# Nanobody design against the HK97 gp10 family phage protein

The target is the HK97 gp10 family phage protein: MAADIDRIVVNTEKRMLLVMKQSLINAINEMQTPVGKGGKMRVDTGFLRASGQASLNGMPSGPSMKPKEGSFDWSSTQTEATIGSMQFGAVLHWAWTANYARYREAYDGFMYSTLQNWQQIVDKVVAEAKARFP

The starting nanobody, numbered sequentially rather than by an antibody scheme: QVQLQESGGGLVQAGGSLRLSCAASGTTSSINLSGWYRQAPGKERELVASIDNGGRTAYADSVKGRFTISRDNAKNTVYLQMNSLKPEDTAVYYCAVARLGRGRLPFLGFYWGQGTQVTVSS

This is the structural model for those sequences.
């Protein structure tokens, strides 16, 4: 009984941290979802989307203007690694470094609309975490 | 840098009340979404309550009608009033705050506290 309670407490703490991390990942992925795939972010060259970055050490830095050459794509890999290293008390910043990002957010609302759905995002993650750590 | 401090936890008898506070310090009055989460031994973790910038609230079914989230913008503090407490409400309660920045770069800042224990005895 005592060992089972201790194990349950440790798993509960692990699930709570996992829920917070996965909820952040899911929210960022929703913000990064293009209009053509059910999201609100219009994608032209892809630079805005590619300029999205997560940081635990202050505001992200990165190119503010589109480079002349190259393709622009975004992967959640860096974001997931950054969030995966978070501990309680950490501060996560996510930003798009493209210098026009604030106008696109004002027009399309891809960040604001996602945060309006935060409860639903968390509820889904809680259900999934329960399945992983019974 | 921004820090969150939870307070107001403690031991209380079933049927009693507690008021949790989550005060932001360090910087900024811009709180766009605040929430209380709880983590109980042997129970599922959950988002207990949230309040957005417009004052819209949401609650877990298990606490509706008993808990009330509110915000005092002047104090940069979010509150959770917990009434008619049950032993099942025993948990560590965590405050989390999401902040939208709308300056030169749009950003999401996410901050969370270290938790405060609530214990409800029967």
């Amino acid at each position: 009984m005592a060992a089972d309670i201790d194990r349950i407490v440790v798993n509960t703490e692990k699930r709570m941290l996992l829920v917070m991390k996965q909820s952040l990942i899911n929210a960022i992925n929703e913000m990064q979802t293009p209009v053509g795939k059910g999201g609100k972010m219009r994608v032209d060259t892809g630079f805005l989307r590619a300029s999205g970055q997560a940081s635990l050490n202050g505001m992200p830095s990165g190119p503010s203007m589109k480079p002349k050459e190259g393709s622009f794509d975004w992967s959640s890999t860096q974001t997931e690694a950054t969030i995966g290293s978070m501990q309680f008390g950490a501060v996560l910043h996510w930003a798009w470094t493209a210098n026009y990002a604030r106008y696109r957010e004002a027009y399309d609302g891809f960040m604001y609309s996602t945060l309006q759905n935060w409860q639903q995002i968390v509820d889904k993650v809680v259900a999934e975490a329960k399945a992983r750590f019974p | 840098q921004v820090q969150l401090q939870e307070s107001g936890g403690g031991l209380v008898q079933a049927g009693g009340s507690l008021r949790l506070s989550c005060a932001a310090s360090g910087t900024t009055s811009s709180i766009n979404l605040s929430g209380w989460y709880r983590q109980a031994p042997g129970k599922e973790r959950e988002l207990v309550a949230s309040i957005d910038n417009g004052g819209r609230t949401a609650y877990a079914d298990s606490v509706k009608g008993r808990f009330t989230i509110s915000r005092d913008n002047a104090k940069n503090t979010v509150y959770l009033q917990m009434n008619s407490l049950k032993p099942e409400d025993t948990a560590v309660y965590y405050c989390a705050v999401a902040r939208l920045g709308r300056g030169r770069l749009p950003f999401l800042g996410f901050y969370w506290g270290q938790g405060t224990q609530v214990t409800v005895s029967s």

All structures and outcomes here are computed predictions, not measurements, and real binding may differ.

## N53->L + G103->Y

What happens when the binder takes N53->L in CDR2 and G103->Y in CDR3? Predicted binding is improved, and this mutant becomes the parent sequence, the design on which further swaps are made and judged.

The starting nanobody cannot be placed on the target with confidence, so there are no old contacts to compare. Now L53 lies against target Y112 and L115, while Y103 hydrogen-bonds through its backbone to target R102. Leucine plausibly suits that hydrophobic helical surface better than polar asparagine, but the swaps arrive together and neither can take sole credit.

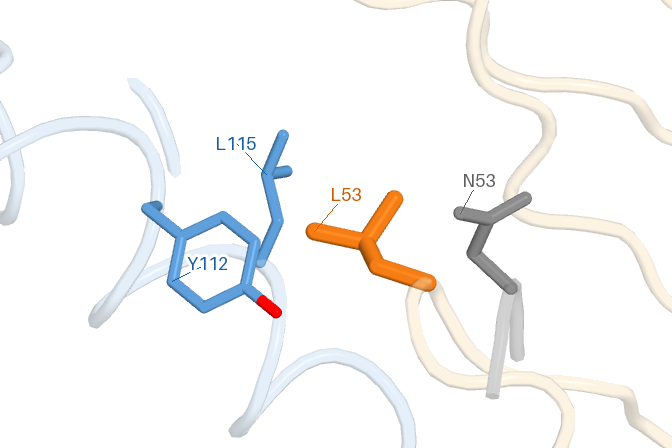
N53->L beside target Y112 and L115, with the old side chain in gray, the new one in orange and target residues in blue. Throughout, dashed lines are the polar contacts of just the one model drawn; the text counts only contacts that most of the models share.

## L108->F

How does the binder respond to an aromatic ring in CDR3, through L108->F? Predicted affinity is much higher, and the swap joins the parent sequence.

L108 makes a backbone-to-backbone hydrogen bond with target W94 and touches target L115. F108 keeps both and also packs against target I28, M31, W94 and M111. The larger ring probably fills a hydrophobic pocket between the target's helices and strand that leucine leaves partly empty.

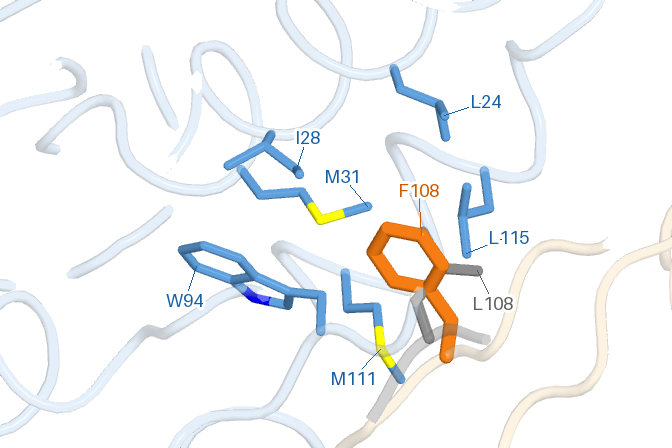
L108->F among target L24, I28, M31, W94, M111 and L115.

## R99->N + R102->H

What if two CDR3 arginines are replaced, with R99->N + R102->H? The pair is predicted to destabilize the complex greatly, so the parent sequence stays as it is.

Binder R99 only grazes target H93, and N99 has no lasting contact. Binder R102 rests on target E105 and Y112 and forms a salt bridge with E105, whereas H102 merely brushes the target's own R102. A salt bridge appears between binder E44 and target R15 without making up the difference. The shorter histidine may be unable to maintain the packing at 102, though either swap could contribute to the loss.

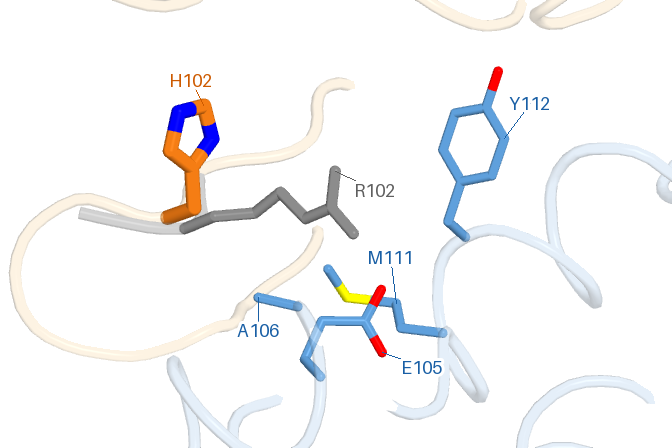
R102->H with target E105, A106, M111 and Y112.

## F110->S

What does a small polar residue do in CDR3, with F110->S? This mutant is expected to be a far weaker binder and is set aside.

F110 sits against target M20, L24 and W118, and its backbone hydrogen-bonds to that of target L92. With serine, the nanobody no longer has a reliable placement at all. Serine could in principle make the same backbone bond, so the likely cause is the missing hydrophobic ring.

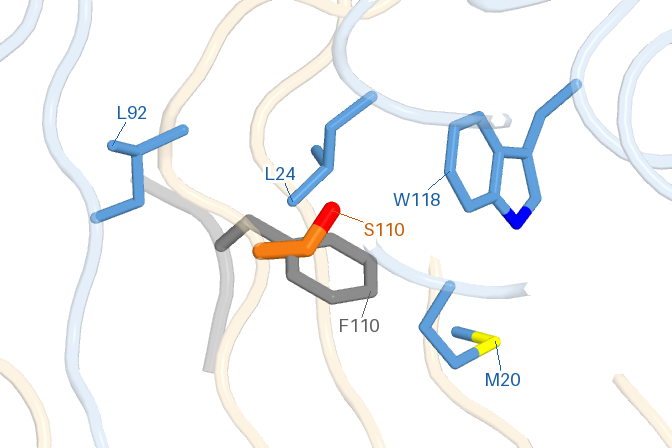
F110->S, laid onto the parent sequence's pose, with target M20, L24, L92 and W118.

## R99->I

How does the binder fare with R99->I alone? Predicted binding is reduced, and R99 stays.

Arginine's faint contact with target H93 disappears, and isoleucine finds no steady partner. Elsewhere, binder E44 gains a salt bridge with target R15, but the binder's framework residues R45, Y94 and W112 lose their packing on target V19, F88 and L17, respectively. R99 may therefore act indirectly, perhaps by shaping the loop and the way the nanobody sits.

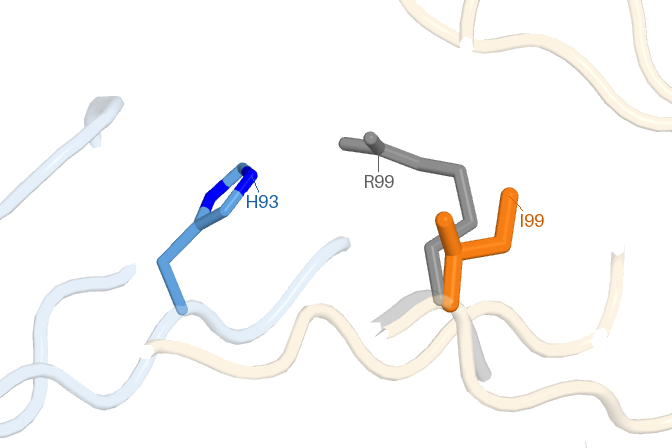
R99->I near target H93.

## F110->L

What follows when the binder's F110->L trades a ring for an aliphatic side chain? The swap is predicted to impair binding and is not kept.

L110 retains the contacts with target M20 and L24 and the backbone bond to L92, but no longer reaches W118. Binder R45 and W112 also lose target V19 and L17. New contacts join binder L33, E44 and Y111 to target L115, R15 and H93, respectively, yet do not compensate. Leucine seems to fill the site only partly, which would fit a milder loss than with serine.

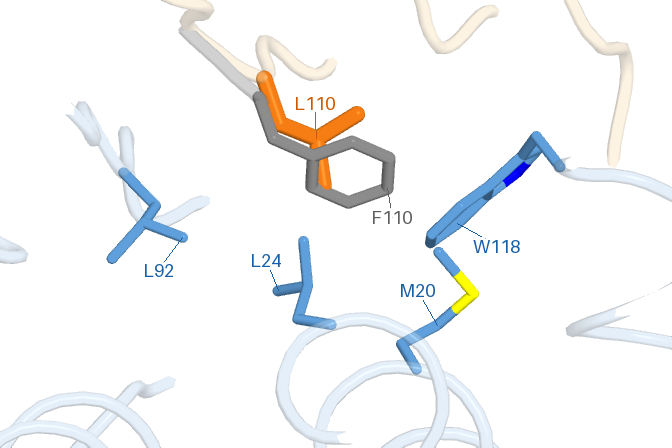
F110->L with target M20, L24, L92 and W118.

## R102->I + F110->P

Where do the CDR3 swaps R102->I + F110->P lead? Predicted affinity is much lower, and the parent sequence keeps both residues.

Before the swaps, binder R102 engages target E105 and Y112, and F110 engages target M20, L24, L92 and W118. Afterward, no bound arrangement is predicted with confidence. Proline lacks both the aromatic ring and a backbone NH, so it could disrupt the packing and the pairing with L92 at once. The share due to isoleucine cannot be separated out.

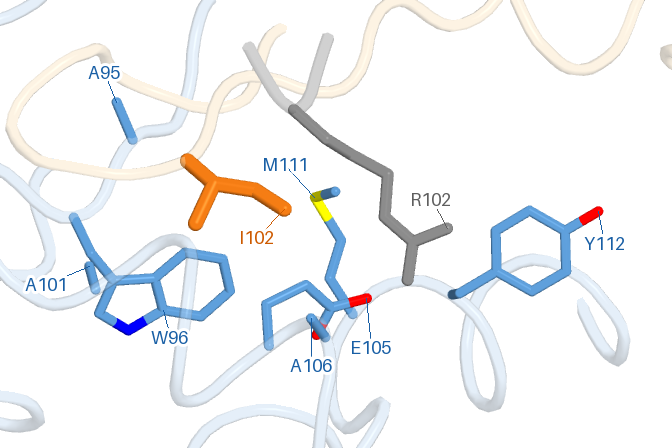
R102->I, laid onto the parent sequence's pose, with target residues including W96, E105, M111 and Y112.

## R104->N + F110->L

What is the effect of combining R104->N with F110->L in CDR3? Predicted binding is sharply reduced, and neither swap is carried forward.

L110 again loses target W118, and binder R45 and W112 again lose target V19 and L17. Position 104 makes only glancing contact with target R102, whether it holds arginine or asparagine. Because F110->L alone costs less, R104->N appears to add to the damage, although its contacts do not explain why.

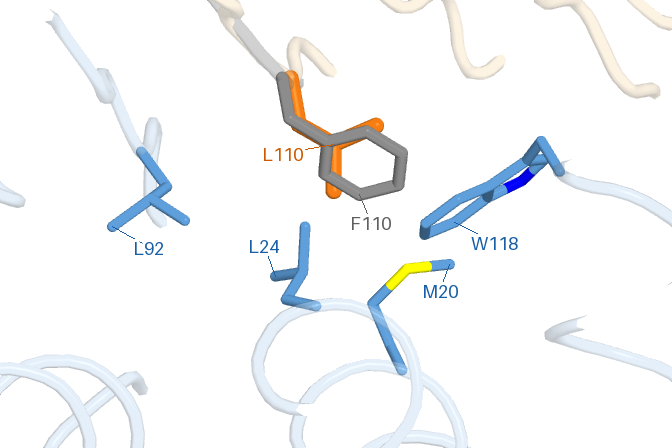
F110->L in the double mutant, with target M20, L24, L92 and W118.

## G109->E

What comes of giving a CDR3 glycine a side chain, with G109->E? The swap is predicted to stabilize the complex, and this mutant is the new parent sequence.

Binder G109 scarcely meets target L92 and H93. E109 packs against target M59 and H93 and hydrogen-bonds to H93, while binder W112 loses its contact with target L17. The gain plausibly comes from covering a strand surface that glycine leaves bare. A less flexible backbone may also help, so the hydrogen bond need not be the main cause.

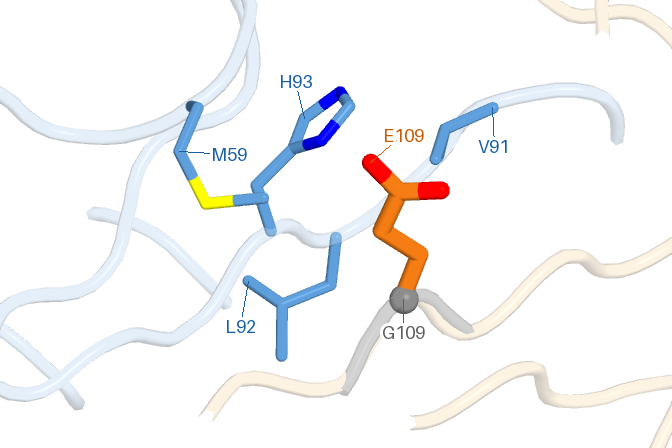
G109->E with target M59, V91, L92 and H93.

## F110->Y

Does adding a hydroxyl to the binder's ring, through F110->Y, make a difference? The mutant is expected to be a weaker binder, so phenylalanine remains.

Y110 touches the same target residues, M20, L24 and W118, and keeps the backbone bond to target L92. The contacts thus offer no explanation. One possibility is that the hydroxyl is crowded, or buried without a partner, in this hydrophobic site.

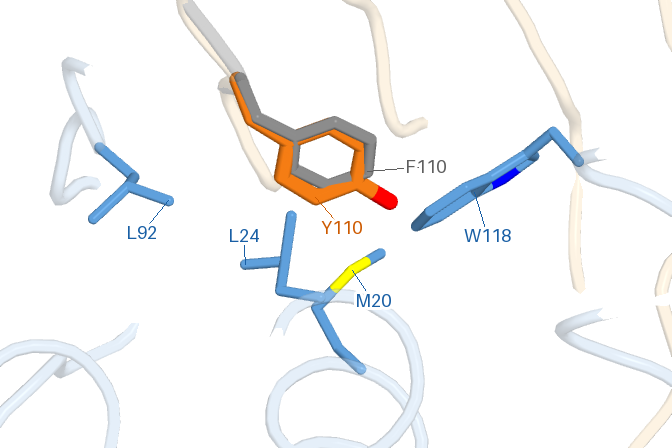
F110->Y with target M20, L24, L92 and W118.

## Y111->F

And what about removing a hydroxyl from the next binder residue, with Y111->F? Predicted binding is essentially unchanged, and the parent sequence keeps Y111.

Both rings lie against V91 on the target's strand. This suggests that the ring supplies the contact and the hydroxyl adds little.

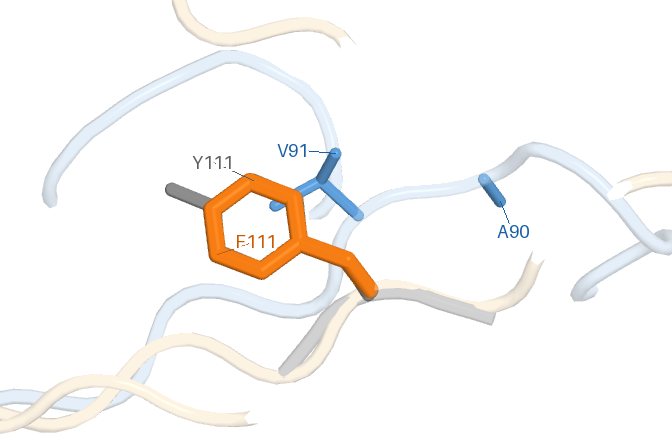
Y111->F beside target A90 and V91.

## L100->F + F107->L

What happens when a leucine and a phenylalanine in CDR3 trade places, as L100->F + F107->L? Together they are predicted to impair binding severely, and both are dropped.

F100 keeps leucine's contacts with target M111 and L115 and adds target Y112. L107 touches target M59 and A95, just as F107 does. Farther away, binder Q114 loses target F88. These modest changes do not account for so large a loss. Crowding at 100 or thinner packing at 107 is possible, but neither swap is tested alone.

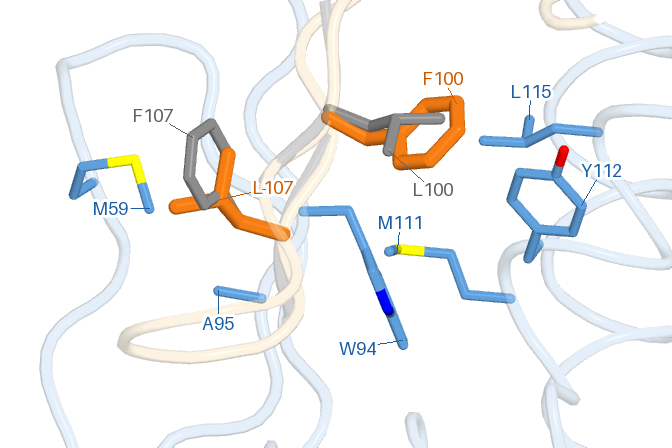
L100->F + F107->L with target M59, W94, A95, M111, Y112 and L115.

## L33->M

How does a longer, more flexible side chain in CDR1, L33->M, affect the binder? Predicted affinity stays about level, and L33 is retained.

Leucine contacts target W118, and methionine reaches both W118 and L115. An added contact is not necessarily a gain: here it may be offset by the cost of holding a flexible side chain still.

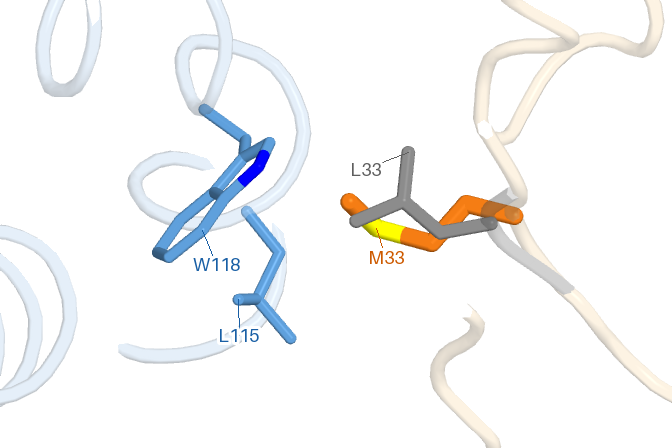
L33->M near target L115 and W118.

## R102->M + E109->V

What if two charged CDR3 residues turn hydrophobic, through R102->M + E109->V? The mutant is expected to bind about as well as the parent sequence, which stays in place.

M102 gives up arginine's salt bridge and hydrogen bond with target E105 and its contact with target Y112, but packs against target E105 and A106. V109 still touches target H93, though without glutamate's hydrogen bond or its reach to target M59. Binder P106 also loses target M111. Packing may matter more than charge at these positions, or one swap may offset the other.

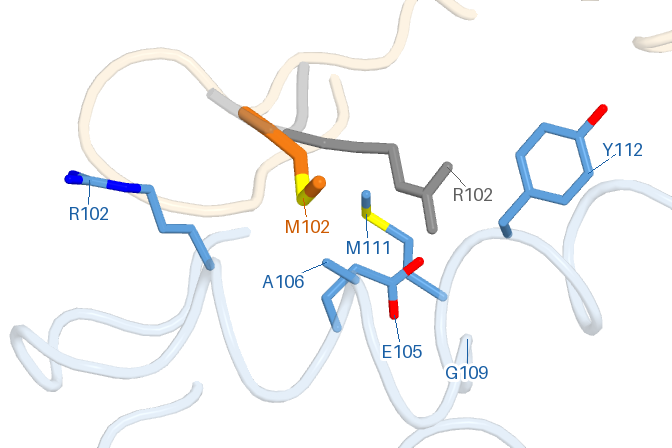
Binder R102->M with the target's R102, E105, A106, G109, M111 and Y112.

## L53->D

What does a negative charge do in CDR2, with L53->D? Predicted affinity is lower, and the swap is discarded.

L53 lies across target Y112, L115 and Q116, whereas D53 only skims Y112. Binder F110 also loses its contact with target M20. A short, charged side chain probably cannot cover this largely nonpolar patch and is costly to strip of water.

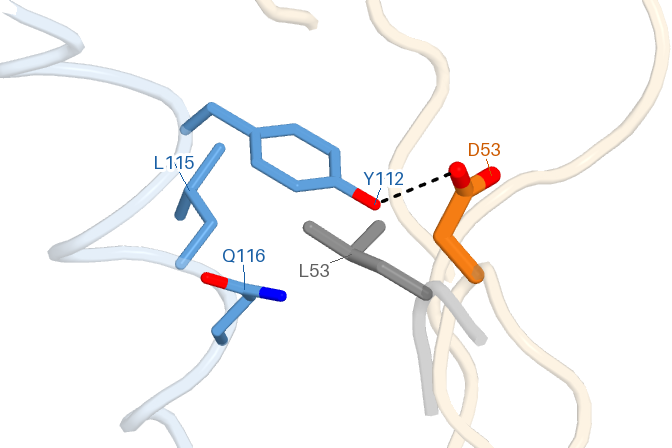
L53->D with target Y112, L115 and Q116.

## N53->L + G103->Y + L108->F + G109->E

The best design overall carries these four swaps. It has a confidently modelled interface and is expected to be a much stronger binder than the starting nanobody.

Its sequence is: QVQLQESGGGLVQAGGSLRLSCAASGTTSSINLSGWYRQAPGKERELVASIDLGGRTAYADSVKGRFTISRDNAKNTVYLQMNSLKPEDTAVYYCAVARLGRYRLPFFEFYWGQGTQVTVSS

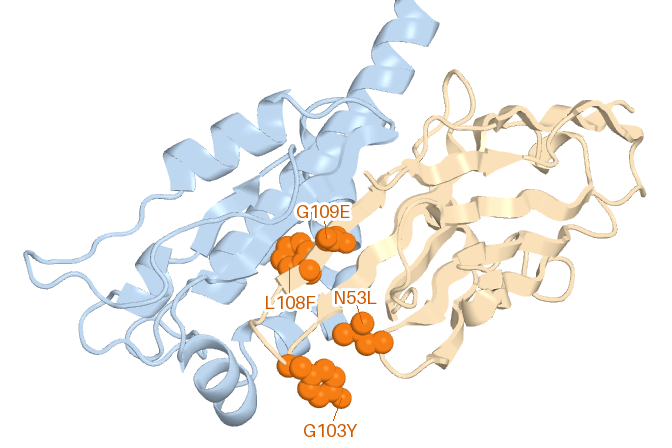
The whole final complex, with the target in pale blue, the binder in pale orange and the side chains that differ from the start as orange spheres.

## What this target wants from a binder

The predictions favor a CDR3 that runs along the target's strand, with binder P106, F108 and F110 pairing backbone to backbone with target W96, W94 and L92. Phenylalanine is the preferred residue among those tried at both 108 and 110. F108 reaches target I28, M31, W94, M111 and L115, while F110 covers target M20, L24 and W118.

Around this core, the predictions favor a hydrophobic side chain such as leucine at binder position 53, against target Y112 and L115, and a side chain at 109 that reaches target H93. A long residue seems to suit binder position 102, beside target E105, although its charge may be dispensable. The binder's framework extends the interface, with Y37, R45, Y94 and W112 gathered around target M16.

The predictions argue against serine, leucine or tyrosine at binder position 110, aspartate at 53 and isoleucine at 99. They also favor keeping binder L100, R104 and F107, though that evidence comes only from paired swaps. Conservative changes at 33 and 111 are tolerated but bring no predicted gain.